The target is a Post-SET domain-containing protein from an Actinomycetes bacterium, and the sequence used here may be just one domain of it. The binding site spans a helix, the neighbouring strands and several loops. The binder is an antibody Fv, numbered sequentially along each chain. Its residues are marked VH or VL, and unmarked residues are the target's.

Target sequence: MTGRDEKPKPAERDLLSEVNAHVHAAARRFQGVEPEPDHWEFTCECGAPDCREAVSLTLAEYEAQRAAGQPVVAPGHRRHA

Starting Fv: VH: EVQLVESGGGLVQPGGSLRLSCAASGFPLEVYSIHWVRQAPGKGLEWVARIDTFFGDTRYADSVKGRFTISADTSKNTAYLQMNSLRAEDTAVYYCSRSPLGGDGIFRVWGQGTLVTVSS VL: DIQMTQSPSSLSASVGDRVTITCRASQDISKFLAWYQQKPGKAPKLLIYSADKLQSGVPSRFSGSRSGTDFTLTISSLQPEDFATYYCQQSKSDPLTFGQGTKVEIK

Structure prediction before any mutation:
Amino acid sequence: MTGRDEKPKPAERDLLSEVNAHVHAAARRFQGVEPEPDHWEFTCECGAPDCREAVSLTLAEYEAQRAAGQPVVAPGHRRHA
Amino acid sequence: EVQLVESGGGLVQPGGSLRLSCAASGFPLEVYSIHWVRQAPGKGLEWVARIDTFFGDTRYADSVKGRFTISADTSKNTAYLQMNSLRAEDTAVYYCSRSPLGGDGIFRVWGQGTLVTVSS
Amino acid sequence: DIQMTQSPSSLSASVGDRVTITCRASQDISKFLAWYQQKPGKAPKLLIYSADKLQSGVPSRFSGSRSGTDFTLTISSLQPEDFATYYCQQSKSDPLTFGQGTKVEIK
Repeated sequence: MTGRDEKPKPAERDLLSEVNAHVHAAARRFQGVEPEPDHWEFTCECGAPDCREAVSLTLAEYEAQRAAGQPVVAPGHRRHA
Repeated sequence: EVQLVESGGGLVQPGGSLRLSCAASGFPLEVYSIHWVRQAPGKGLEWVARIDTFFGDTRYADSVKGRFTISADTSKNTAYLQMNSLRAEDTAVYYCSRSPLGGDGIFRVWGQGTLVTVSS
Repeated sequence: DIQMTQSPSSLSASVGDRVTITCRASQDISKFLAWYQQKPGKAPKLLIYSADKLQSGVPSRFSGSRSGTDFTLTISSLQPEDFATYYCQQSKSDPLTFGQGTKVEIK
């Protein structure tokens, strides 16, 4: 904390998480019970102003991240507080 | 298996109308931004329009605003470009393409294109 | 609107040559820049995204770089299949815009 009360706006930070949840739900309906795992493109949730990097995950990988409370981020990125 | 296939191109007189279709297969339309990009004969690429069904958002190049309407029918997994008040300068191959929803705006998948010729 | 000024408009080169194509943005676009290859009668194909990242399946002789608003596509050793037209495209903001293209021809 920098001693300031201004925080990243929740709507901006959460928008990409909402987009990724939509991608997951639509992809699950589309993929069904297909035995081979397909990779789907999610968008990095790190929140950096110039980051819109794609993150390629299977649906199982995305679900594991959500179950662990972890954001979907590109390699080496981390979510801004 | 991922494909975009354009159709509906043809010859039309100035002032006429035409509707292009972009049929998507291998992915659900609503998880991407869908774009139309055109290329006049012997010329470069020009972005025309975008639809994001998740956001309920459409955007247009100034050259086509008020004349063209992009739309989508997710139940048919198909996007459309309604082109009205056509002019000679609208003559082009029209490509459908996709970019990641909420993402980088980069066109990784393209259709084969459909030719629209506007001529008297 | 963001204008993309691409140079040269055309060039002639021989197989094995190092080829450099440049693109200048009229304002800052961060690294939201892509390069496409297009052959006659075909749709464009993505080569480079995020200014310097190689798209999957694209040969490593292609590379991209950025210095401020100046972007460069380099082909380290031109191959016969590389004779095509190349376009840059910015994706920072709508309207999305392309450079006018660079035609690479056999010498």

All structures and outcomes here are computed, not measured: each effect on binding is read from a predicted complex and how its interface scores.

In the starting model, VH CDR1 and CDR2 lie along the helix from L15 to F30, with VH P28 also reaching W40. VH CDR3 touches V19, T43 and R52, while VL meets the loop at D50 and R52. Each mutant is made from, and compared with, the best design so far, called the parent.

With VH F27->V and VH L101->R, predicted affinity falls. VH V27 only grazes F30, P37 and W40. VH R101 keeps the leucine's packing on V19 and backbone hydrogen bond to T43, but brings a charge to a nonpolar patch, which may be a cost. Elsewhere, VH E30 stops packing on H22, while VL K92 gains a backbone hydrogen bond to R52.

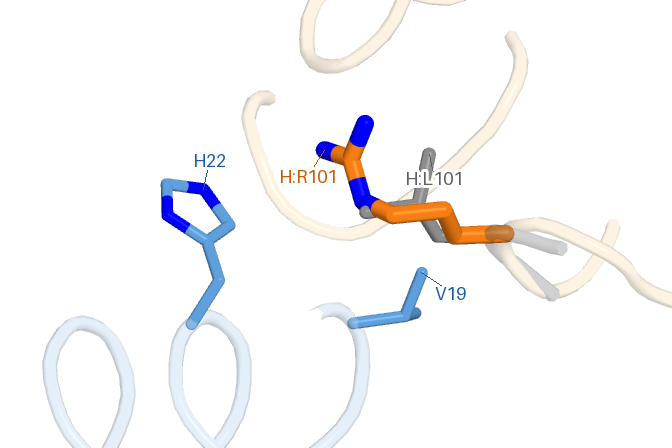
VH L101->R beside V19 and H22, with the old side chain gray, the new one orange and target residues blue. Throughout, dashed lines are the polar contacts of just the one model drawn; the text goes by what most predictions agree on, which may be fewer bonds.

The mutant carrying VH F27->L and VL K92->I is inferior by the score. VH L27 brushes F30 much as the phenylalanine does. VL I92 trades a faint contact with R52 for packing on D5, an acidic partner for a nonpolar side chain. The pose shifts and VL S30 loses its hydrogen bond to D50, which may outweigh the new contact.

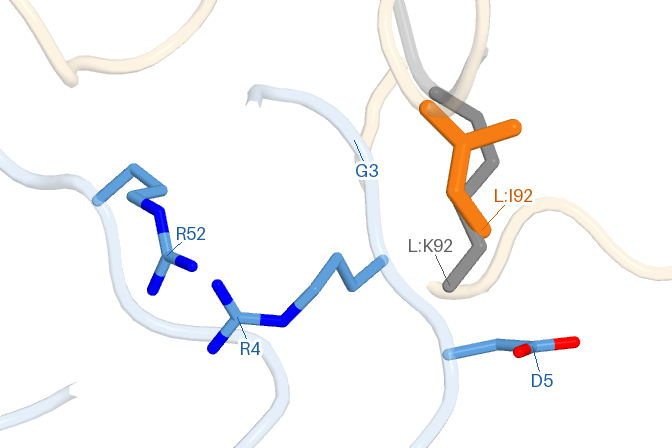
VL K92->I with G3, R4, D5 and R52.

Together, VH F27->Y and VH P28->L are predicted to be severely damaging. The complex can no longer be modelled with confidence. In the parent, VH P28 rests on A26, F30 and W40, and its ring restricts the backbone. Losing that fit is a plausible cause, though the tyrosine may contribute.

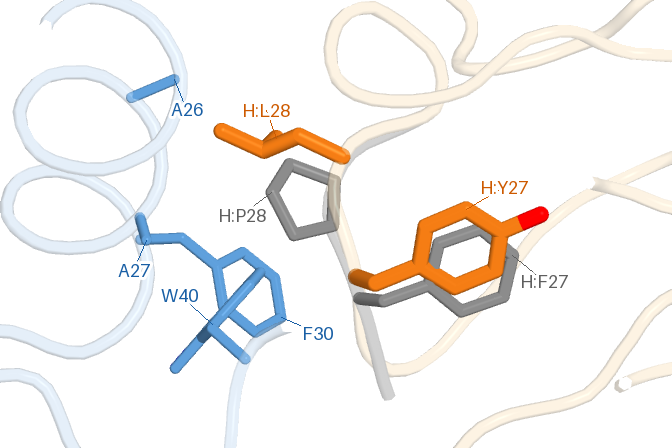
VH P28->L and VH F27->Y near A26, A27, F30 and W40.

Combining VH P100->I with VH G102->M gives a better predicted binder. Both original residues make only glancing contacts. In a shifted pose, VH I100 packs on E41 and A54, and VH M102 reaches T2, L15, L16 and V19. Covering this largely nonpolar surface probably more than pays for VH R50 coming close to the like-charged R4. This mutant becomes the parent.

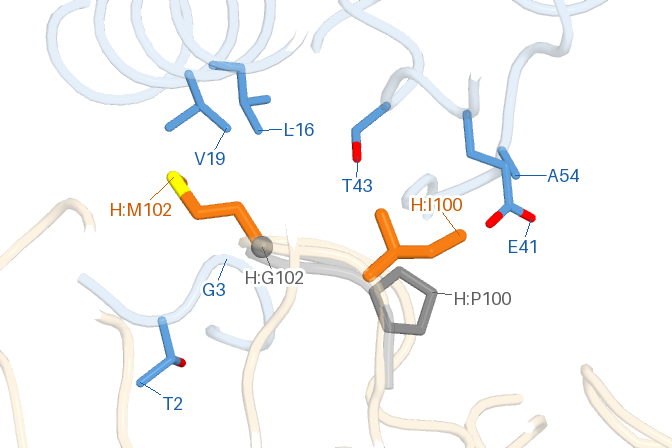
VH G102->M and VH P100->I among T2, L16, V19, E41, T43 and A54.

Predicted affinity is far lower with VH P28->F, VH F55->H, VH L101->T and VH G103->Q. No reliable pose emerges, so the cause cannot be pinned down. The mutations replace the proline again, make the side chains facing L15 and V19 more polar, and add bulk at a glycine lying near T43 and R52.

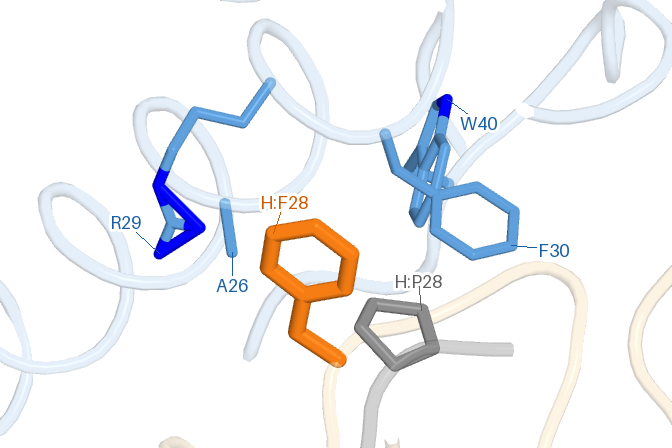
VH P28->F with A26, R29, F30 and W40.

The set VH F27->R, VH D104->G, VL F32->Y and VL K92->W is superior by the score. Where the phenylalanine only skims F30, VH R27 forms a salt bridge with D38, hydrogen bonds to the H39 backbone and packs on W40. VH G104 turns a marginal contact with R52 into a hydrogen bond between backbones. VL Y32 still packs on R52, now also on E53, and hydrogen bonds to E53 and the R52 backbone. VL W92, replacing a barely engaged lysine, packs on D50 and R52 and binds R52 through a backbone hydrogen bond.

The pose shifts too. VH I100 and VH M102 engage T43, VH R108 pairs with E41 as VH Y32 lets go of it, and VH R50 leaves R4. Charge matching and aromatic packing against arginine both plausibly help, but no single mutation can take the credit. All four are carried forward.

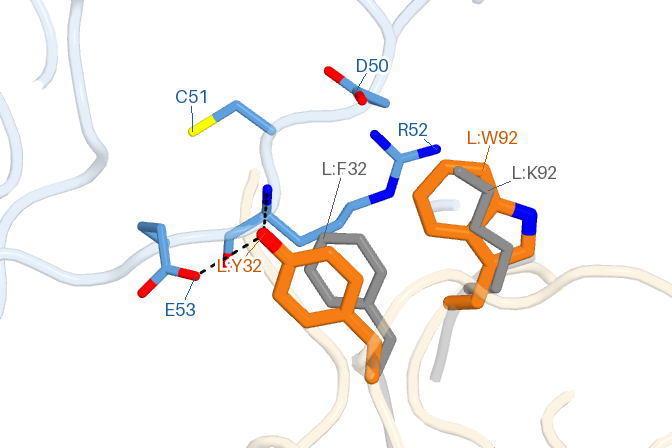
VL F32->Y and VL K92->W with D50, C51, R52 and E53, the old binder overlaid on the new pose.

VH G26->L, VH D52->R, VH F55->Y and VH G103->E make a poorer predicted binder. VH L26 and VH E103 hardly touch the target, like the glycines before them, and VH position 52 stays out of steady contact. VH Y55 keeps L15 but loses V19. As the pose moves, VL gains hydrogen bonds to the target loop, but VH CDR3 loses its hold on T43 and its backbone bond to R52, the likelier source of the decline.

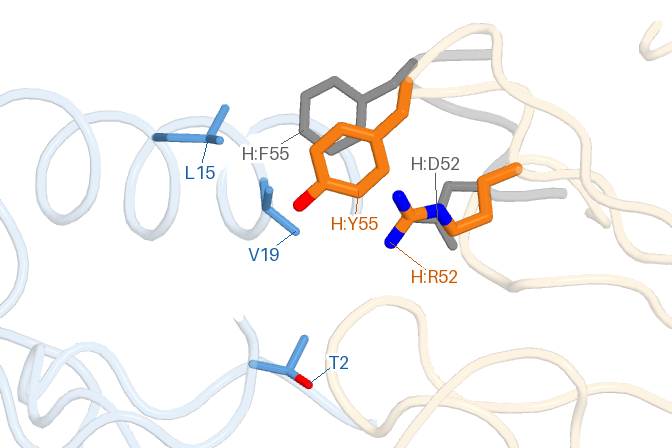
VH F55->Y and VH D52->R with T2, L15 and V19.

With VH P28->V, VH D57->A, VH L101->G and VL Y32->F, predicted affinity falls sharply. The model finds no dependable binding mode. VH D57 only brushes G3 in the parent, so the other mutations are stronger suspects: they remove the proline on F30 and W40, the side chain on V19, and the hydroxyl available for hydrogen bonding at R52 and E53.

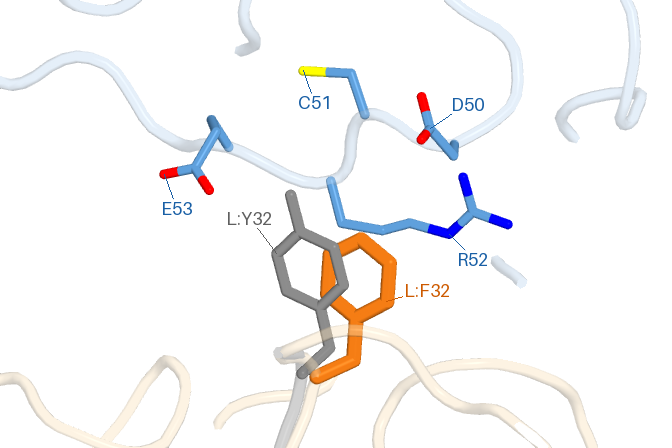
VL Y32->F with D50, C51, R52 and E53, the mutant superimposed on the parent's pose.

The pair VH L29->I and VH F55->M is predicted to be tolerated, scoring about the same as the parent. VH position 29 has no steady target contact with either residue. VH M55 packs on L15 but gives up V19, suggesting that an aromatic ring is dispensable here. The parent is retained.

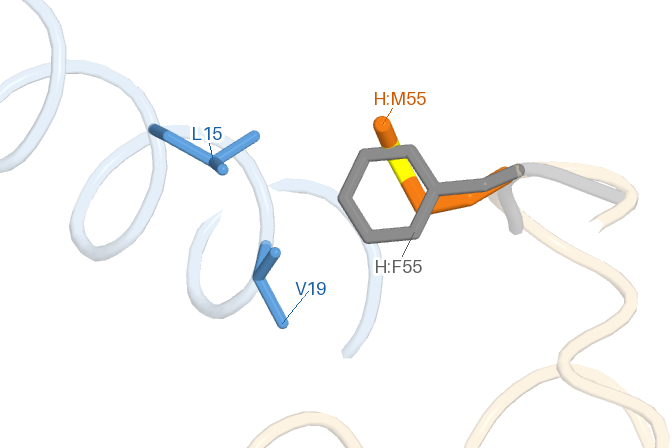
VH F55->M beside L15 and V19.

Predicted affinity is lower for VH R27->N with VL W92->L. VH N27 still lies on W40, but the short, neutral side chain loses the D38 salt bridge and the bond to the H39 backbone. VL L92 keeps its contacts with R52 but no longer covers D50. Either loss could account for the result.

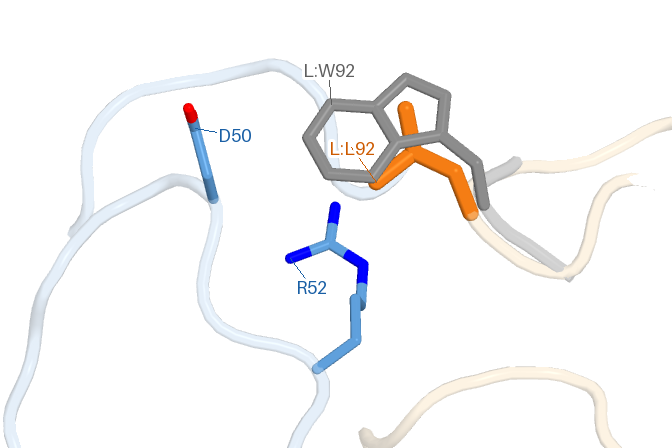
VL W92->L beside D50 and R52.

With VH S33->L, VH F55->M, VH G104->S and VL D52->S, predicted affinity rises. VH S104 preserves the backbone hydrogen bond with R52 and adds packing against it, the only visible gain. VH M55 again holds L15 without V19. The other two positions make no steady target contact before or after, so any effect they have is presumably indirect. This mutant is the new parent.

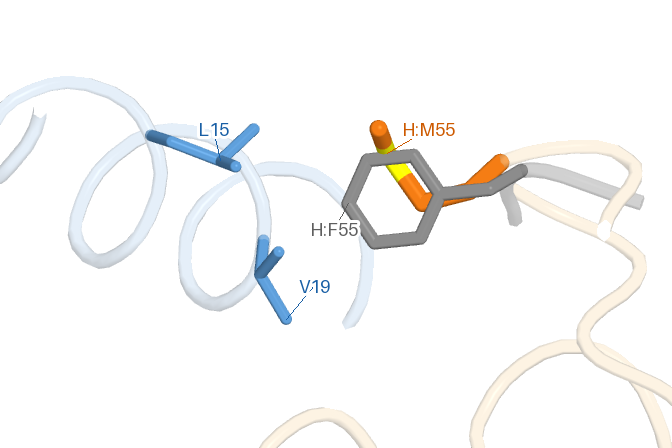
VH F55->M with L15 and V19.

The combination of VH G26->L, VH E30->P, VH L101->W and VL K31->G is far inferior by the score. VH P30 loses the glutamate's contacts with H22 and A26 and its salt bridge to R29, while VL G31 loses a salt bridge to E53. VH L26 still only grazes F30. VH W101 spreads from V19 onto L15 and L16 and gains a backbone bond to T43, but may crowd its neighbours: VH M55 leaves L15 and VH M102 leaves V19.

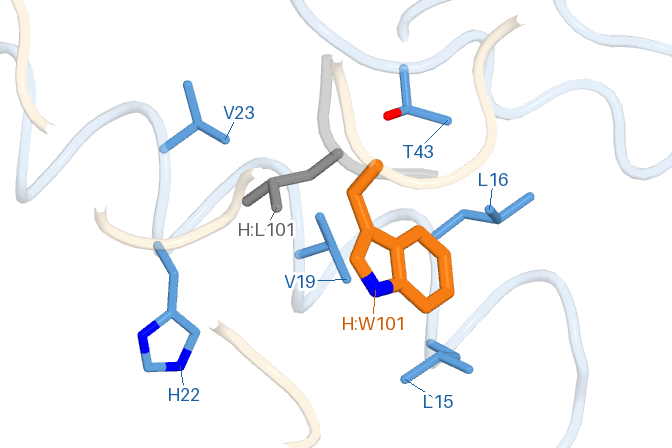
VH L101->W among L15, L16, V19, H22, V23 and T43.

VH E30->N plus VH V31->W yields a much poorer predicted binder. VH N30 barely reaches A26 and R29, forfeiting the salt bridge and the contacts with H22. VH W31 packs on H22 and V23, whereas the valine sits against V23 and W40. The large ring may disturb the fit along the helix, since VH F54 also loses E18 and VH M102 its backbone bond to T43.

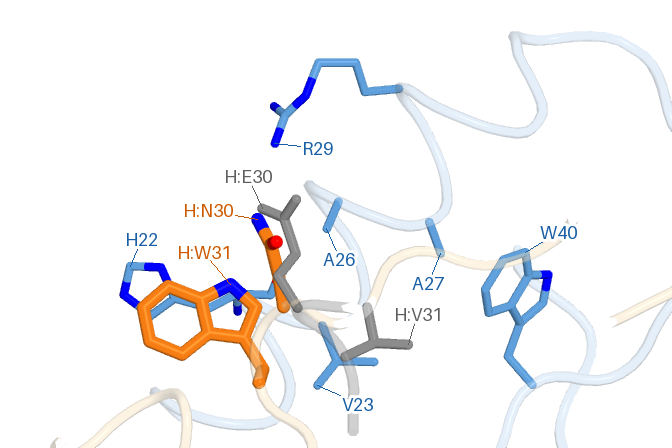
VH V31->W and VH E30->N with H22, V23, A26, R29 and W40.

Introducing VH R27->F, VH M102->L, VH G103->P and VL W92->Y is predicted to be strongly damaging. VH F27 gives up D38, H39 and W40. VH L102 keeps L16 and V19 but loses the methionine's packing on P8 and T43 and its backbone bonds to K7 and T43. VH P103 packs on R52, yet VH S104 loses that residue, perhaps because proline reshapes the loop. VL Y92 holds R52 but not D50.

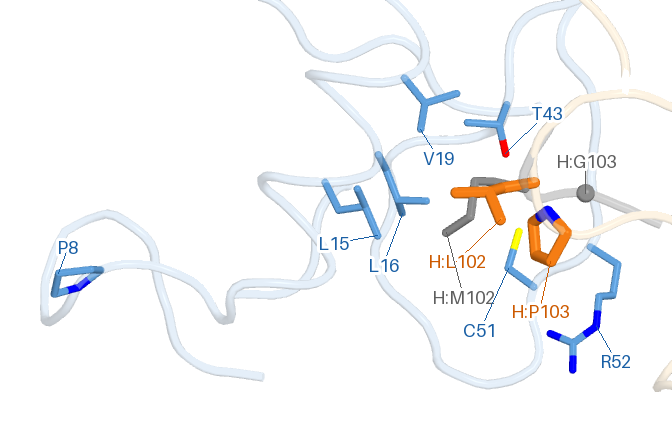
VH M102->L and VH G103->P with P8, L16, V19, T43 and R52.

For VL Y32->F with VL W92->Q, predicted affinity falls. VL F32 packs on D50 and R52 but loses the tyrosine's hydrogen bonds and its contact with E53. VL Q92 and VL S91 add hydrogen bonds to R52, which apparently do not make up for this and the missing tryptophan packing. VH M102 also comes away from T43, and VH V31 from W40.

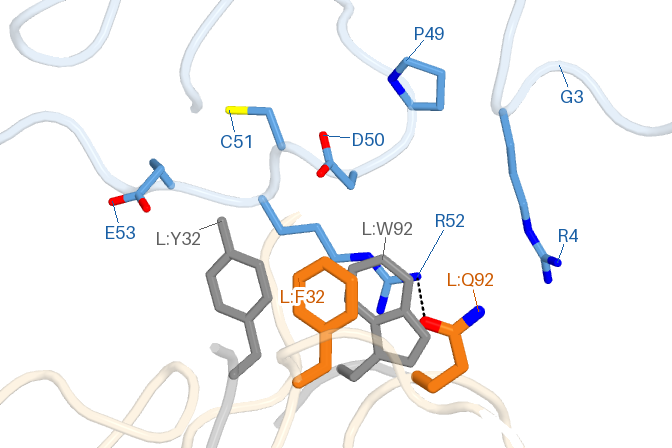
VL W92->Q and VL Y32->F near D50, C51, R52 and E53.

The mutant with VH F54->V, VH I100->L, VL D28->G and VL S93->Q is inferior by the score. VH V54 keeps H22 but seems too small to cover E18 and V19 as the ring does. VH L100 matches the isoleucine's packing on E41 and A54, and VL position 28 remains without steady contact. VL Q93 loses the serine's contact with D5, and VH S104 stops packing on R52.

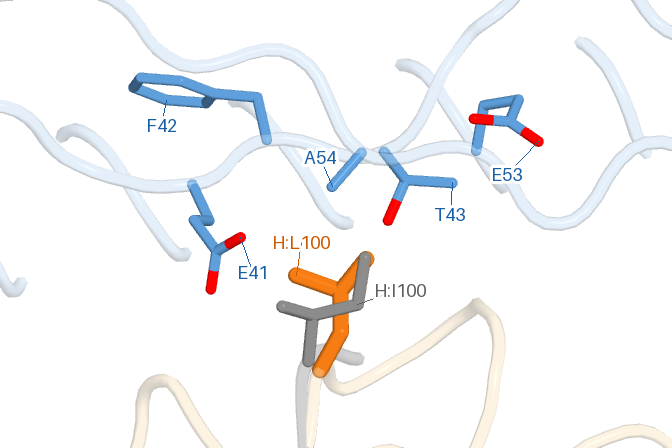
VH I100->L with E41, F42, T43, E53 and A54.

Predicted affinity is much lower with VH G26->Y, VH P28->G, VH F54->M and VL W92->G. The pose is too uncertain to read contacts from. The new glycines remove the side chains that rest on F30 and W40 and on D50 and R52, and the ring on the helix goes too. Weakening both chains' footholds at once is a likely explanation.

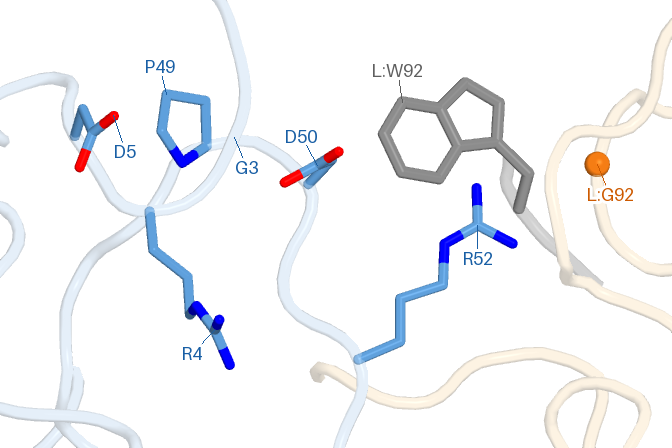
VL W92->G with D5, P49, D50 and R52.

VH E30->R, VH L101->I, VL Y32->E and VL D94->Q give a poorer predicted binder. VH R30 keeps the contacts with H22 and A26 but sets a positive charge by R29 in place of a salt bridge. VL E32 packs on R52 without the tyrosine's hydrogen bonds or its contact with E53, and VL W92 loses its backbone bond to R52. VH I101 still packs on V19, and VL Q94 settles more closely on D5. The charge reversal and lost hydrogen bonds probably dominate.

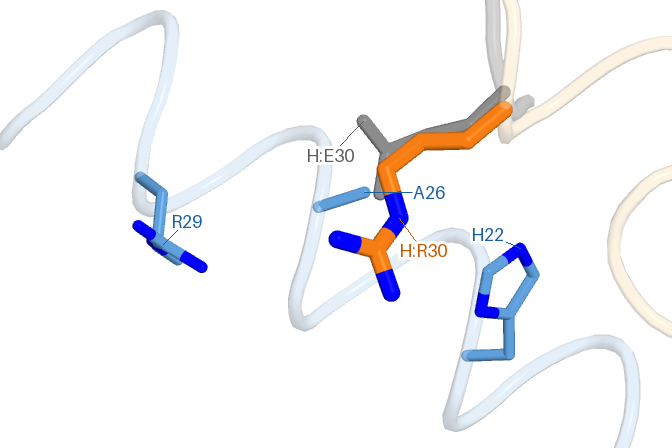
VH E30->R beside H22, A26 and R29.

The best design overall carries VH F27->R, S33->L, F55->M, P100->I, G102->M and D104->S, together with VL F32->Y, D52->S and K92->W. It is a far better predicted binder than the starting Fv, and its interface is modelled with confidence.

Final Fv: VH: EVQLVESGGGLVQPGGSLRLSCAASGRPLEVYLIHWVRQAPGKGLEWVARIDTFMGDTRYADSVKGRFTISADTSKNTAYLQMNSLRAEDTAVYYCSRSILMGSGIFRVWGQGTLVTVSS VL: DIQMTQSPSSLSASVGDRVTITCRASQDISKYLAWYQQKPGKAPKLLIYSASKLQSGVPSRFSGSRSGTDFTLTISSLQPEDFATYYCQQSWSDPLTFGQGTKVEIK

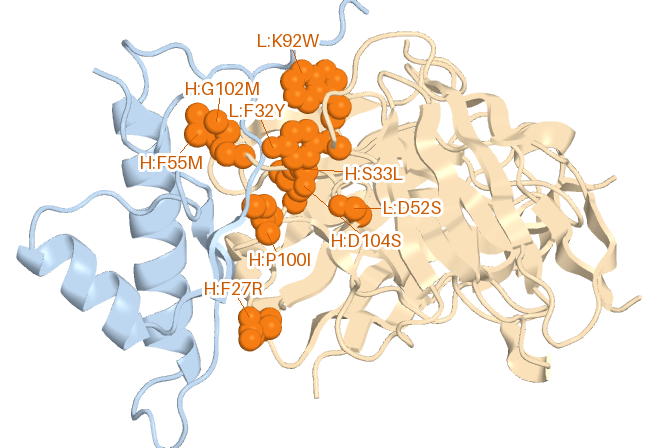
The whole final complex, with the target pale blue, the binder pale orange and side chains that differ from the start as orange spheres.

Since the mutations come in groups, the preferences of individual positions are inferences. Along the helix and adjoining strands, the predictions favor well-fitted nonpolar side chains: VH P28 on F30 and W40, VH V31 on V23 and W40, and VH F54 across E18, V19 and H22. In VH CDR3, they favor isoleucine at 100 on E41 and A54, leucine at 101 on V19, and a long, flexible methionine at 102 spanning P8, L16, V19 and T43. VH position 55 appears to accept phenylalanine or methionine against L15.

Around R52, the predictions favor aromatic packing with hydrogen bonds, supplied by VL Y32 and VL W92, along with a small VH S104 that pairs with the target backbone. Complementary charges complete the interface: VH R27 for D38, VH E30 for R29, VH R108 for E41, and VL K31 and VL K53 for E53.

The changes to avoid, by these predictions, start with replacing VH P28, since every mutant that does so loses a reliable pose. Also disfavored are removing or reversing the charges at VH 27 and 30, replacing the glycine at VH 103, putting tryptophan at VH 31 or 101, and shrinking VH F54, VL Y32 or VL W92.